# Refining a minibinder against the flagellar export chaperone FliS

The starting design is an 81-residue minibinder with three helices, modelled against FliS, a flagellar export chaperone from Eubacteriales. All structures and binding outcomes here are computed, and none has been tested at the bench.

Target sequence: MINPYSEYKKQSVTTMTPVEVVIKLYSEIERQLAIAISSVEAKDNMKANAAFIKAEDCIDALRESLDMSIPISQELERYYIFFYKEIVKANVSKDCAEVKKIIPLVGELRDAFTQISQMTRAEIEEQDAKNHKKKGAV

Starting design: SLLEKAIKMLVDIASKVEGDDIDEEGLEEAADDLIALLKEYKDELADDDDDDDDDFAQFADPAALVGYLAALVYHYRRRRR

Helix 3 of the binder supplies most of the interface. Its F56 and F59 lie against the target's F82, with F59 also meeting R78 and Y79. Further along, the binder's A70 and A71 sit against the target's F113, and its R79 forms a salt bridge with the target's E123. Helix 2 adds a salt bridge from K42 to the target's E75, while V17 in helix 1 touches the target's M119.

Each design is built on the best one so far, called the template, and compared with it. Substitutions always refer to the binder.

## Design 1: A60K and Y68L

With A60K and Y68L in helix 3, predicted binding is reduced. In the template, A60 only grazes the target's L105 and E108, while Y68 rests on A112 and hydrogen-bonds to Q115. Leucine cannot make that bond, but the design has no reliable pose, so the cause stays open. The starting design remains the template.

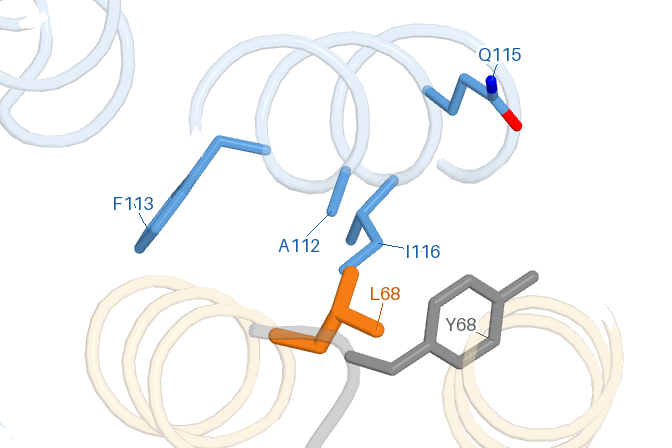
Y68L beside the target's A112, F113, Q115 and I116, with the old side chain gray, the new one orange and target residues blue. Dashes in these pictures mark polar contacts in a single prediction; the description keeps to bonds found in a majority of the models.

## Design 2: F59K and Y74M

Computed binding goes down when helix 3 takes F59K and Y74M. Lysine replaces a ring lying against the target's R78, Y79 and F82, and methionine removes a hydrogen bond to the target's S73. Either could matter, and no dependable pose emerges to tell them apart. Both are discarded.

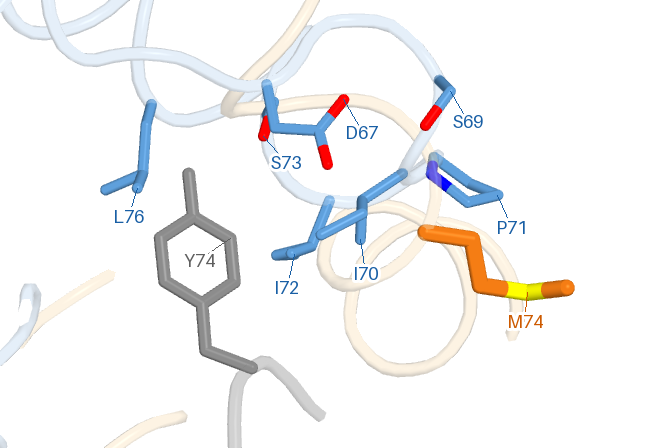
Y74M, overlaid on the template's pose, near the target's I70, I72 and S73.

## Design 3: A60K and Y74M

Pairing A60K with Y74M also reduces predicted binding. The binder gives up the tyrosine that meets the target's I70 and S73, and its placement becomes uncertain. Neither substitution has been tried alone, so neither can be blamed. The template stands.

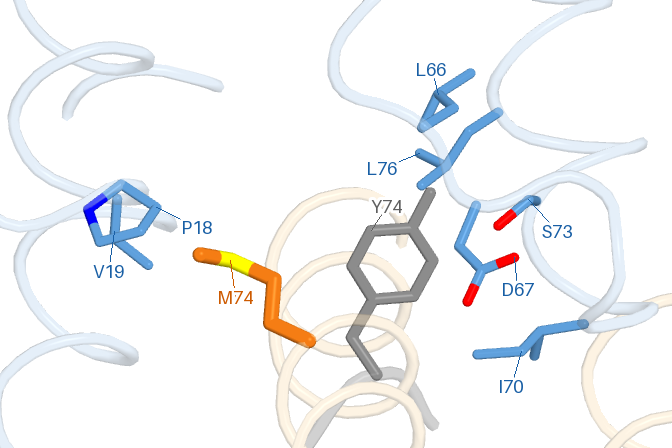
Y74M among the target's L66, D67, I70 and S73.

## Design 4: K42R, A60M, Y68I and Y74H

The combination K42R, A60M, Y68I and Y74H lowers computed binding. Arginine preserves the charge facing the target's E75, and methionine enlarges a marginal contact. Both interface tyrosines, hydrogen-bonded to the target's Q115 and S73, are replaced at once. The model cannot place this design with confidence, and it is dropped.

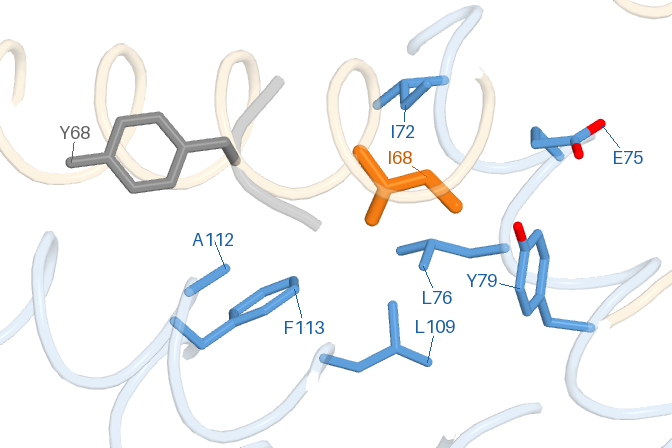
Y68I, overlaid on the template's pose, with the target's L76, L109, A112 and F113.

## Design 5: F59K and V73T

Predicted binding falls with F59K and V73T. Both make a greasy contact in helix 3 more polar: F59 lies on the target's Y79 and F82, and V73 on its I72. Burying polar groups without partners is costly, a plausible explanation that the uncertain pose cannot confirm. Neither is kept.

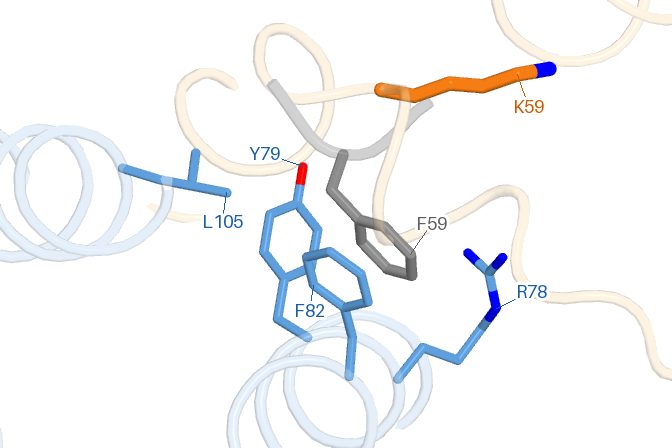
F59K, overlaid on the template's pose, facing the target's R78, Y79 and F82.

## Design 6: E18F, D20G, I35V and Y68L

With E18F, D20G, I35V and Y68L, predicted binding is improved. E18 in helix 1 had no lasting contact, whereas phenylalanine reaches the target's I116, M119, T120 and E123. L68 gives up the hydrogen bond to the target's Q115 and settles on A112 and I116. V35 in helix 2 meets the target's I72 in place of P71, and loop position 20 stays off the interface.

Better cover of the hydrophobic surface around the target's I116 is a likely reason, though no substitution is isolated. Y68L also appeared in design 1, so its companions evidently matter. This design becomes the template.

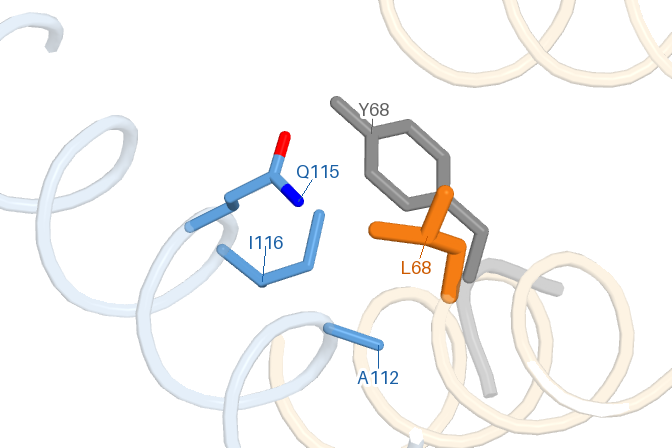
Y68L against the target's A112, Q115 and I116.

## Design 7: K42R and D52E

Computed binding goes up with K42R and D52E. R42 in helix 2 keeps the salt bridge to the target's E75 and now also lies against its R78. Despite their like charges, arginines can stack through their flat guanidinium groups. Position 52 makes no stable contact either way, so R42 is the likelier contributor, although it also featured in design 4. Both are carried forward.

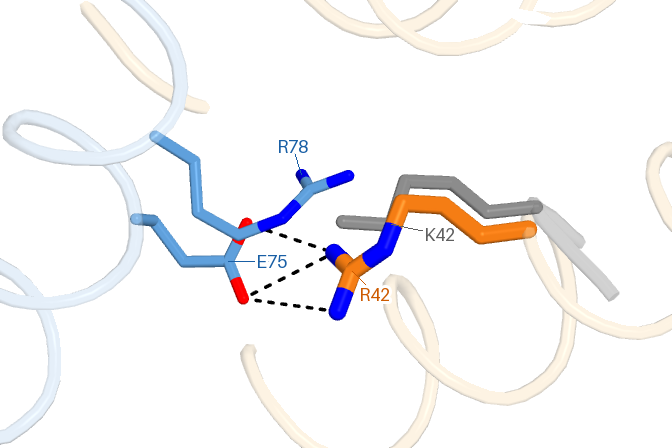
K42R next to the target's E75 and R78.

## Design 8: F18M, G19P, F59Y and A70S

Introducing F18M, G19P, F59Y and A70S sharply reduces predicted binding. F18 had covered the target's I116 and M119, F59 its Y79 and F82, and A70 its L76 and F113. The design removes the first ring and adds hydroxyls at the other two sites, while proline may disturb helix 1. No trustworthy pose results, and the template is retained.

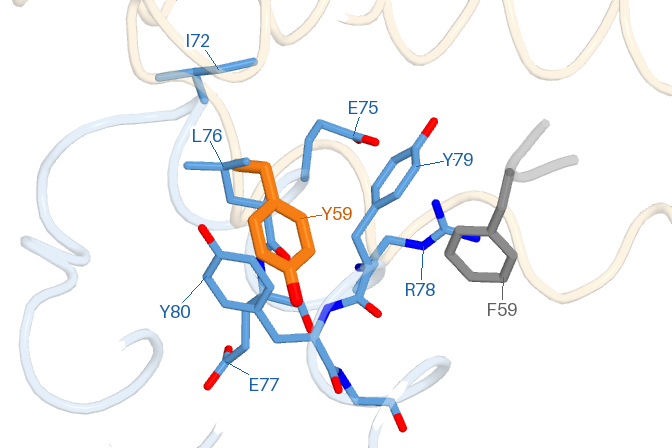
F59Y, overlaid on the template's pose, near the target's E75, R78 and Y79.

## Design 9: L68A and A70V

L68A with A70V brings computed binding down. Alanine at 68 scarcely reaches the target's A112 and I116. Valine at 70 adds the target's I72 to its contacts with L76 and F113, but the binder's V73 loses I72. The extra bulk apparently fails to make up for the missing leucine, or is itself a poor fit. Both are set aside.

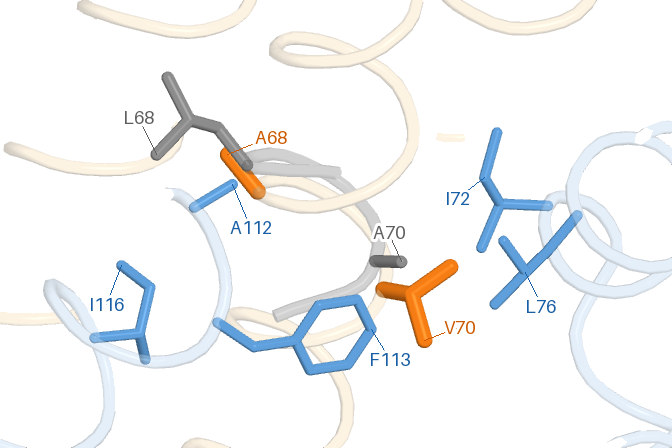
A70V and L68A against the target's I72, L76, A112, F113 and I116.

## Design 10: A14K and A60K

A14K and A60K together improve predicted binding. A14 in helix 1 had no regular partner, but lysine is long enough to lie along the target's M119 and hydrogen-bond to Q115. K60 still only brushes the target's L105 and E108. The contacts point to K14, without proving it, and A60K is clearly tolerated here despite designs 1 and 3. This is the new template.

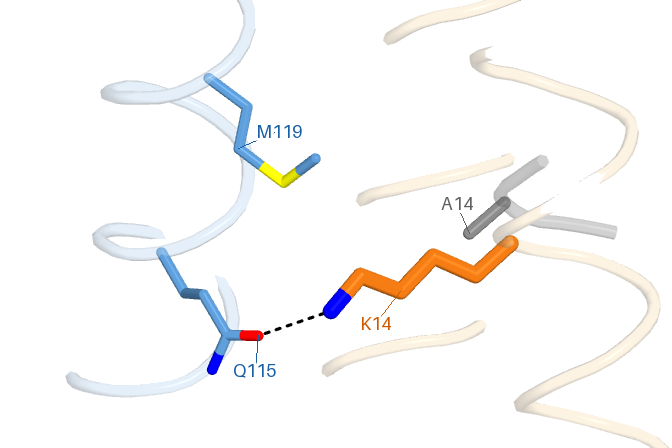
A14K beside the target's Q115 and M119.

## Design 11: V35F and L69A

Computed binding drops steeply with V35F and L69A. V35 fits against the target's P71, I72 and E75, and L69 also touches I72. A ring may crowd the first site while alanine leaves a gap at the second, but the pose is too uncertain to say. The template is unchanged.

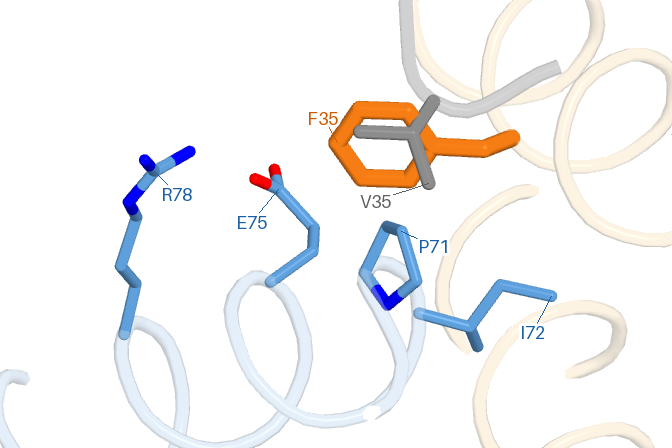
V35F near the target's P71, I72, E75 and R78.

## Design 12: R42Q, F59L, A70G and R79F

Predicted binding is greatly reduced by R42Q, F59L, A70G and R79F. Q42 hydrogen-bonds to the target's E75 and R78 but cannot form a salt bridge, and F79 loses the one to the target's E123. L59 keeps the target's Y79 and F82 but lets go of R78, while G70 hardly reaches L76 and F113. Lost charge pairing and thinner packing probably add up. None is adopted.

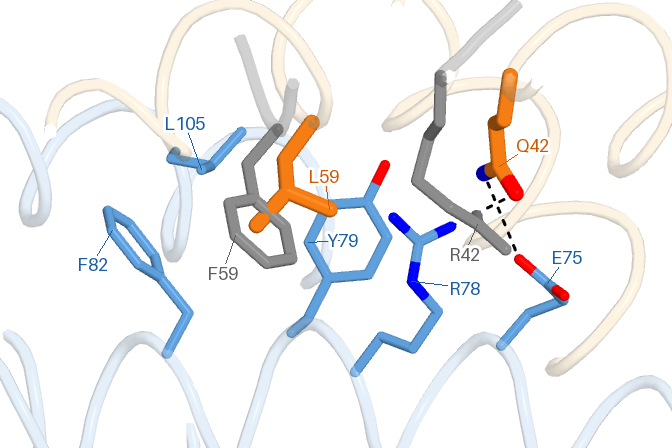
F59L and R42Q with the target's E75, R78, Y79 and F82.

## Design 13: V35K and H75N

Under V35K and H75N, computed binding goes down. K35 gains a hydrogen bond to the target's Q74 but leaves I72. N75 preserves histidine's contacts with the target's I116 and T120. The new polar bond may be worth less than valine's snug fit, though the contacts do not settle this. The template stays.

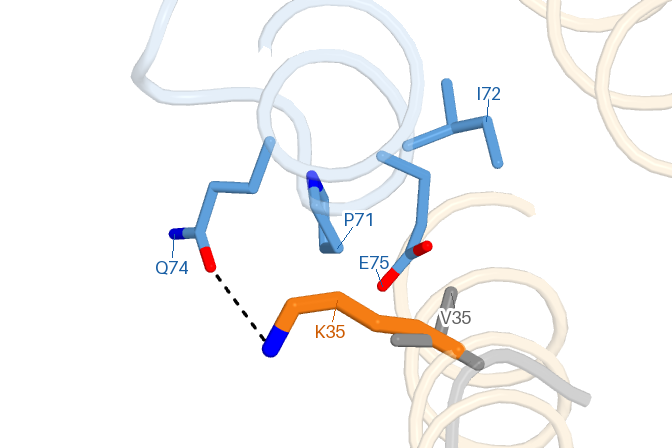
V35K beside the target's P71, I72, Q74 and E75.

## Design 14: G67S and L68N

G67S and L68N cause a large fall in predicted binding. G67 sits just off the target's L109, A112 and F113, and L68 covers A112 and I116. Both replacements bring polar groups to a nonpolar surface, which may explain why no convincing pose is found. They are not retained.

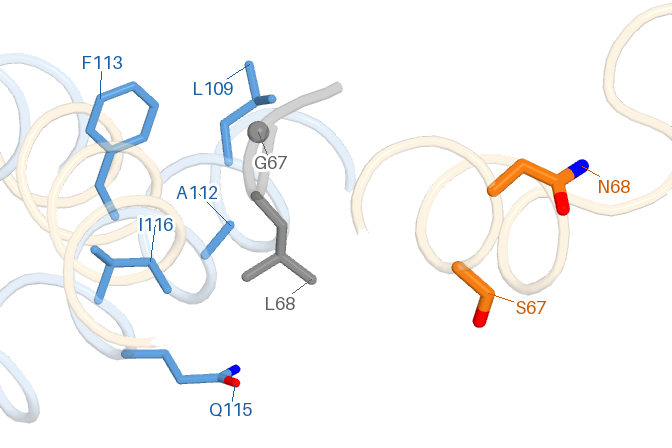
L68N and G67S, overlaid on the template's pose, facing the target's L109, A112, F113 and I116.

## Design 15: I13L, D32E, P62L and R77Y

With I13L, D32E, P62L and R77Y, predicted binding is essentially unchanged. Position 13 stays clear of the target, while 32 and 62 only skim its P71 and Y79, respectively. Y77 keeps contact with the target's I70 but loses the salt bridge to D67. That bridge seems dispensable, unless other changes offset its loss. The existing template is kept.

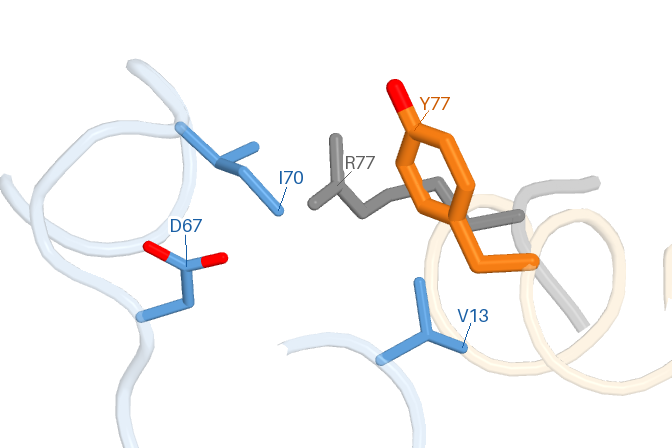
R77Y near the target's D67 and I70.

## Design 16: F18Y, Q58N, L72K and R78E

Computed binding goes far down with F18Y, Q58N, L72K and R78E. F18 and L72 both lay on the target's I116, which would now face a hydroxyl and a charge. Q58N shortens a side chain that hydrogen-bonded to the target's R78, and R78E reverses a peripheral charge on the binder. Polarity near I116 is a reasonable suspect, but there is no firm pose to check. All are dropped.

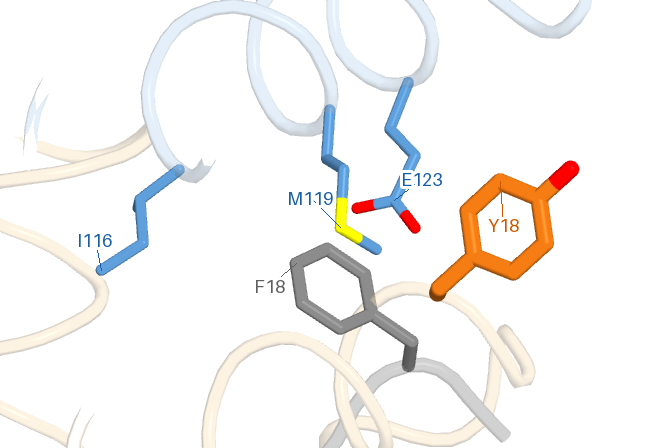
F18Y beside the target's I116, M119 and E123.

## Design 17: F18K and R42V

The pair F18K and R42V reduces predicted binding markedly. K18 abandons the target's I116 and M119 and only grazes E126. V42 loses the salt bridge to the target's E75. The binder shifts, and its K14 also comes off M119, suggesting that one or both replaced residues help hold the pose. The template is retained.

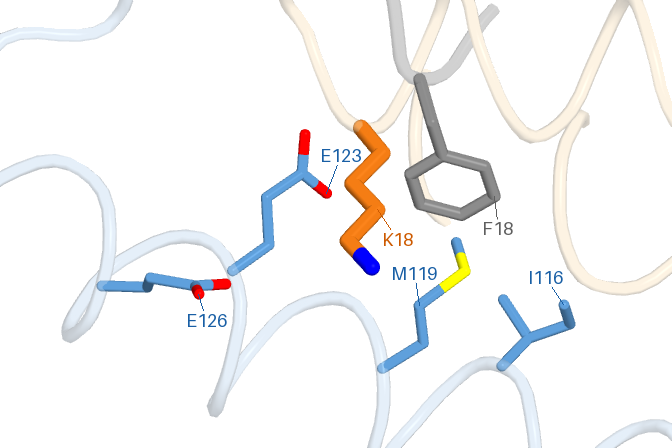
F18K with the target's I116, M119, E123 and E126.

## Design 18: F59Q and G67V

F59Q and G67V send computed binding down sharply. Glutamine removes the ring from the target's Y79 and F82. Valine adds a branched side chain where glycine lay near the target's L109, A112 and F113, perhaps with no room to spare. The pose is unresolved, and neither is carried forward.

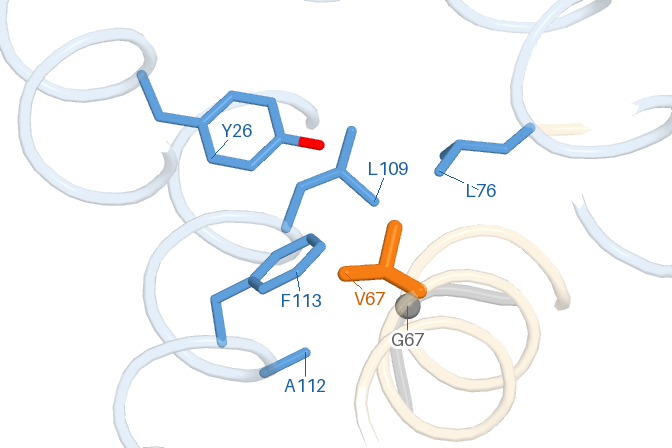
G67V among the target's L76, L109, A112 and F113.

## Design 19: K39R and H75E

Predicted binding is improved with K39R and H75E. K39 in helix 2 barely reached the target's E75, whereas arginine forms a salt bridge with it and a hydrogen bond to Q74. The binder's new E75 keeps the hydrogen bond to the target's T120 but leaves I116. Elsewhere, the binder's K60 now pairs with the target's E108. The added salt bridges plausibly explain the gain, though the two substitutions are not separated. Both are kept.

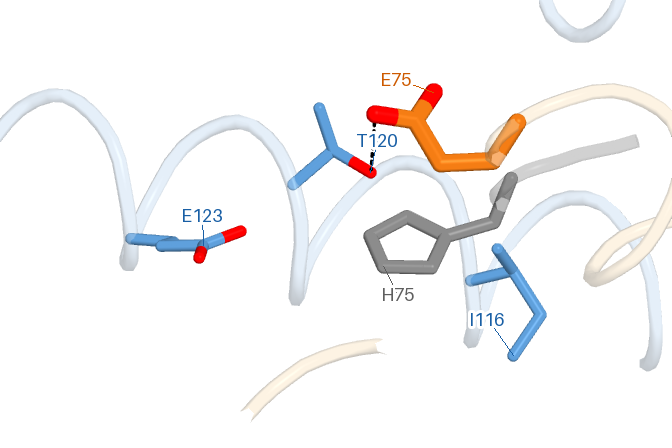
H75E near the target's I116, T120 and E123.

## The final design

Design 19 is the best overall, with a confidently modelled interface and predicted binding far above that of the start. It carries A14K, E18F, D20G, I35V, K39R, K42R, D52E, A60K, Y68L and H75E.

Final sequence: SLLEKAIKMLVDIKSKVFGGDIDEEGLEEAADDLVALLREYRDELADDDDDEDDDFAQFKDPAALVGLLAALVYEYRRRRR

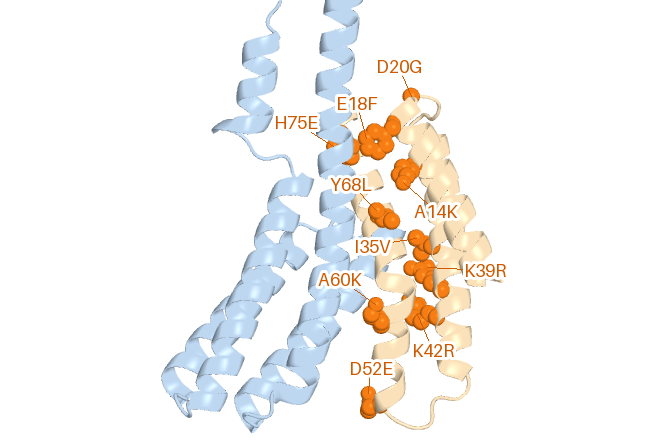
The final complex, with the target pale blue, the binder pale orange and the side chains that differ from the start as orange spheres.

## What FliS wants from a binder

The predictions favor a hydrophobic core along helix 3, supported by the other helices. The binder's F56 and F59 cover the target's aromatic patch around F82. Its F18, L68 and L72 gather on the target's I116, while V35, L69 and V73 meet I72. Small residues appear to suit the close approach to the target's F113, with glycine at 67 and alanine at 70 and 71.

Around this core, the predictions favor long, positively charged side chains. The binder's R39 and R42 pair with the target's E75, K60 with E108 and R79 with E123, while K14 reaches Q115. Binder position 75 accepts a polar partner for the target's T120.

The models argue against replacing F18 or F59, putting small or polar residues at 68, enlarging 35 or 67, and removing the charge at 42. These substitutions were all tried in combination, so the overall pattern is firmer than the verdict on any single one.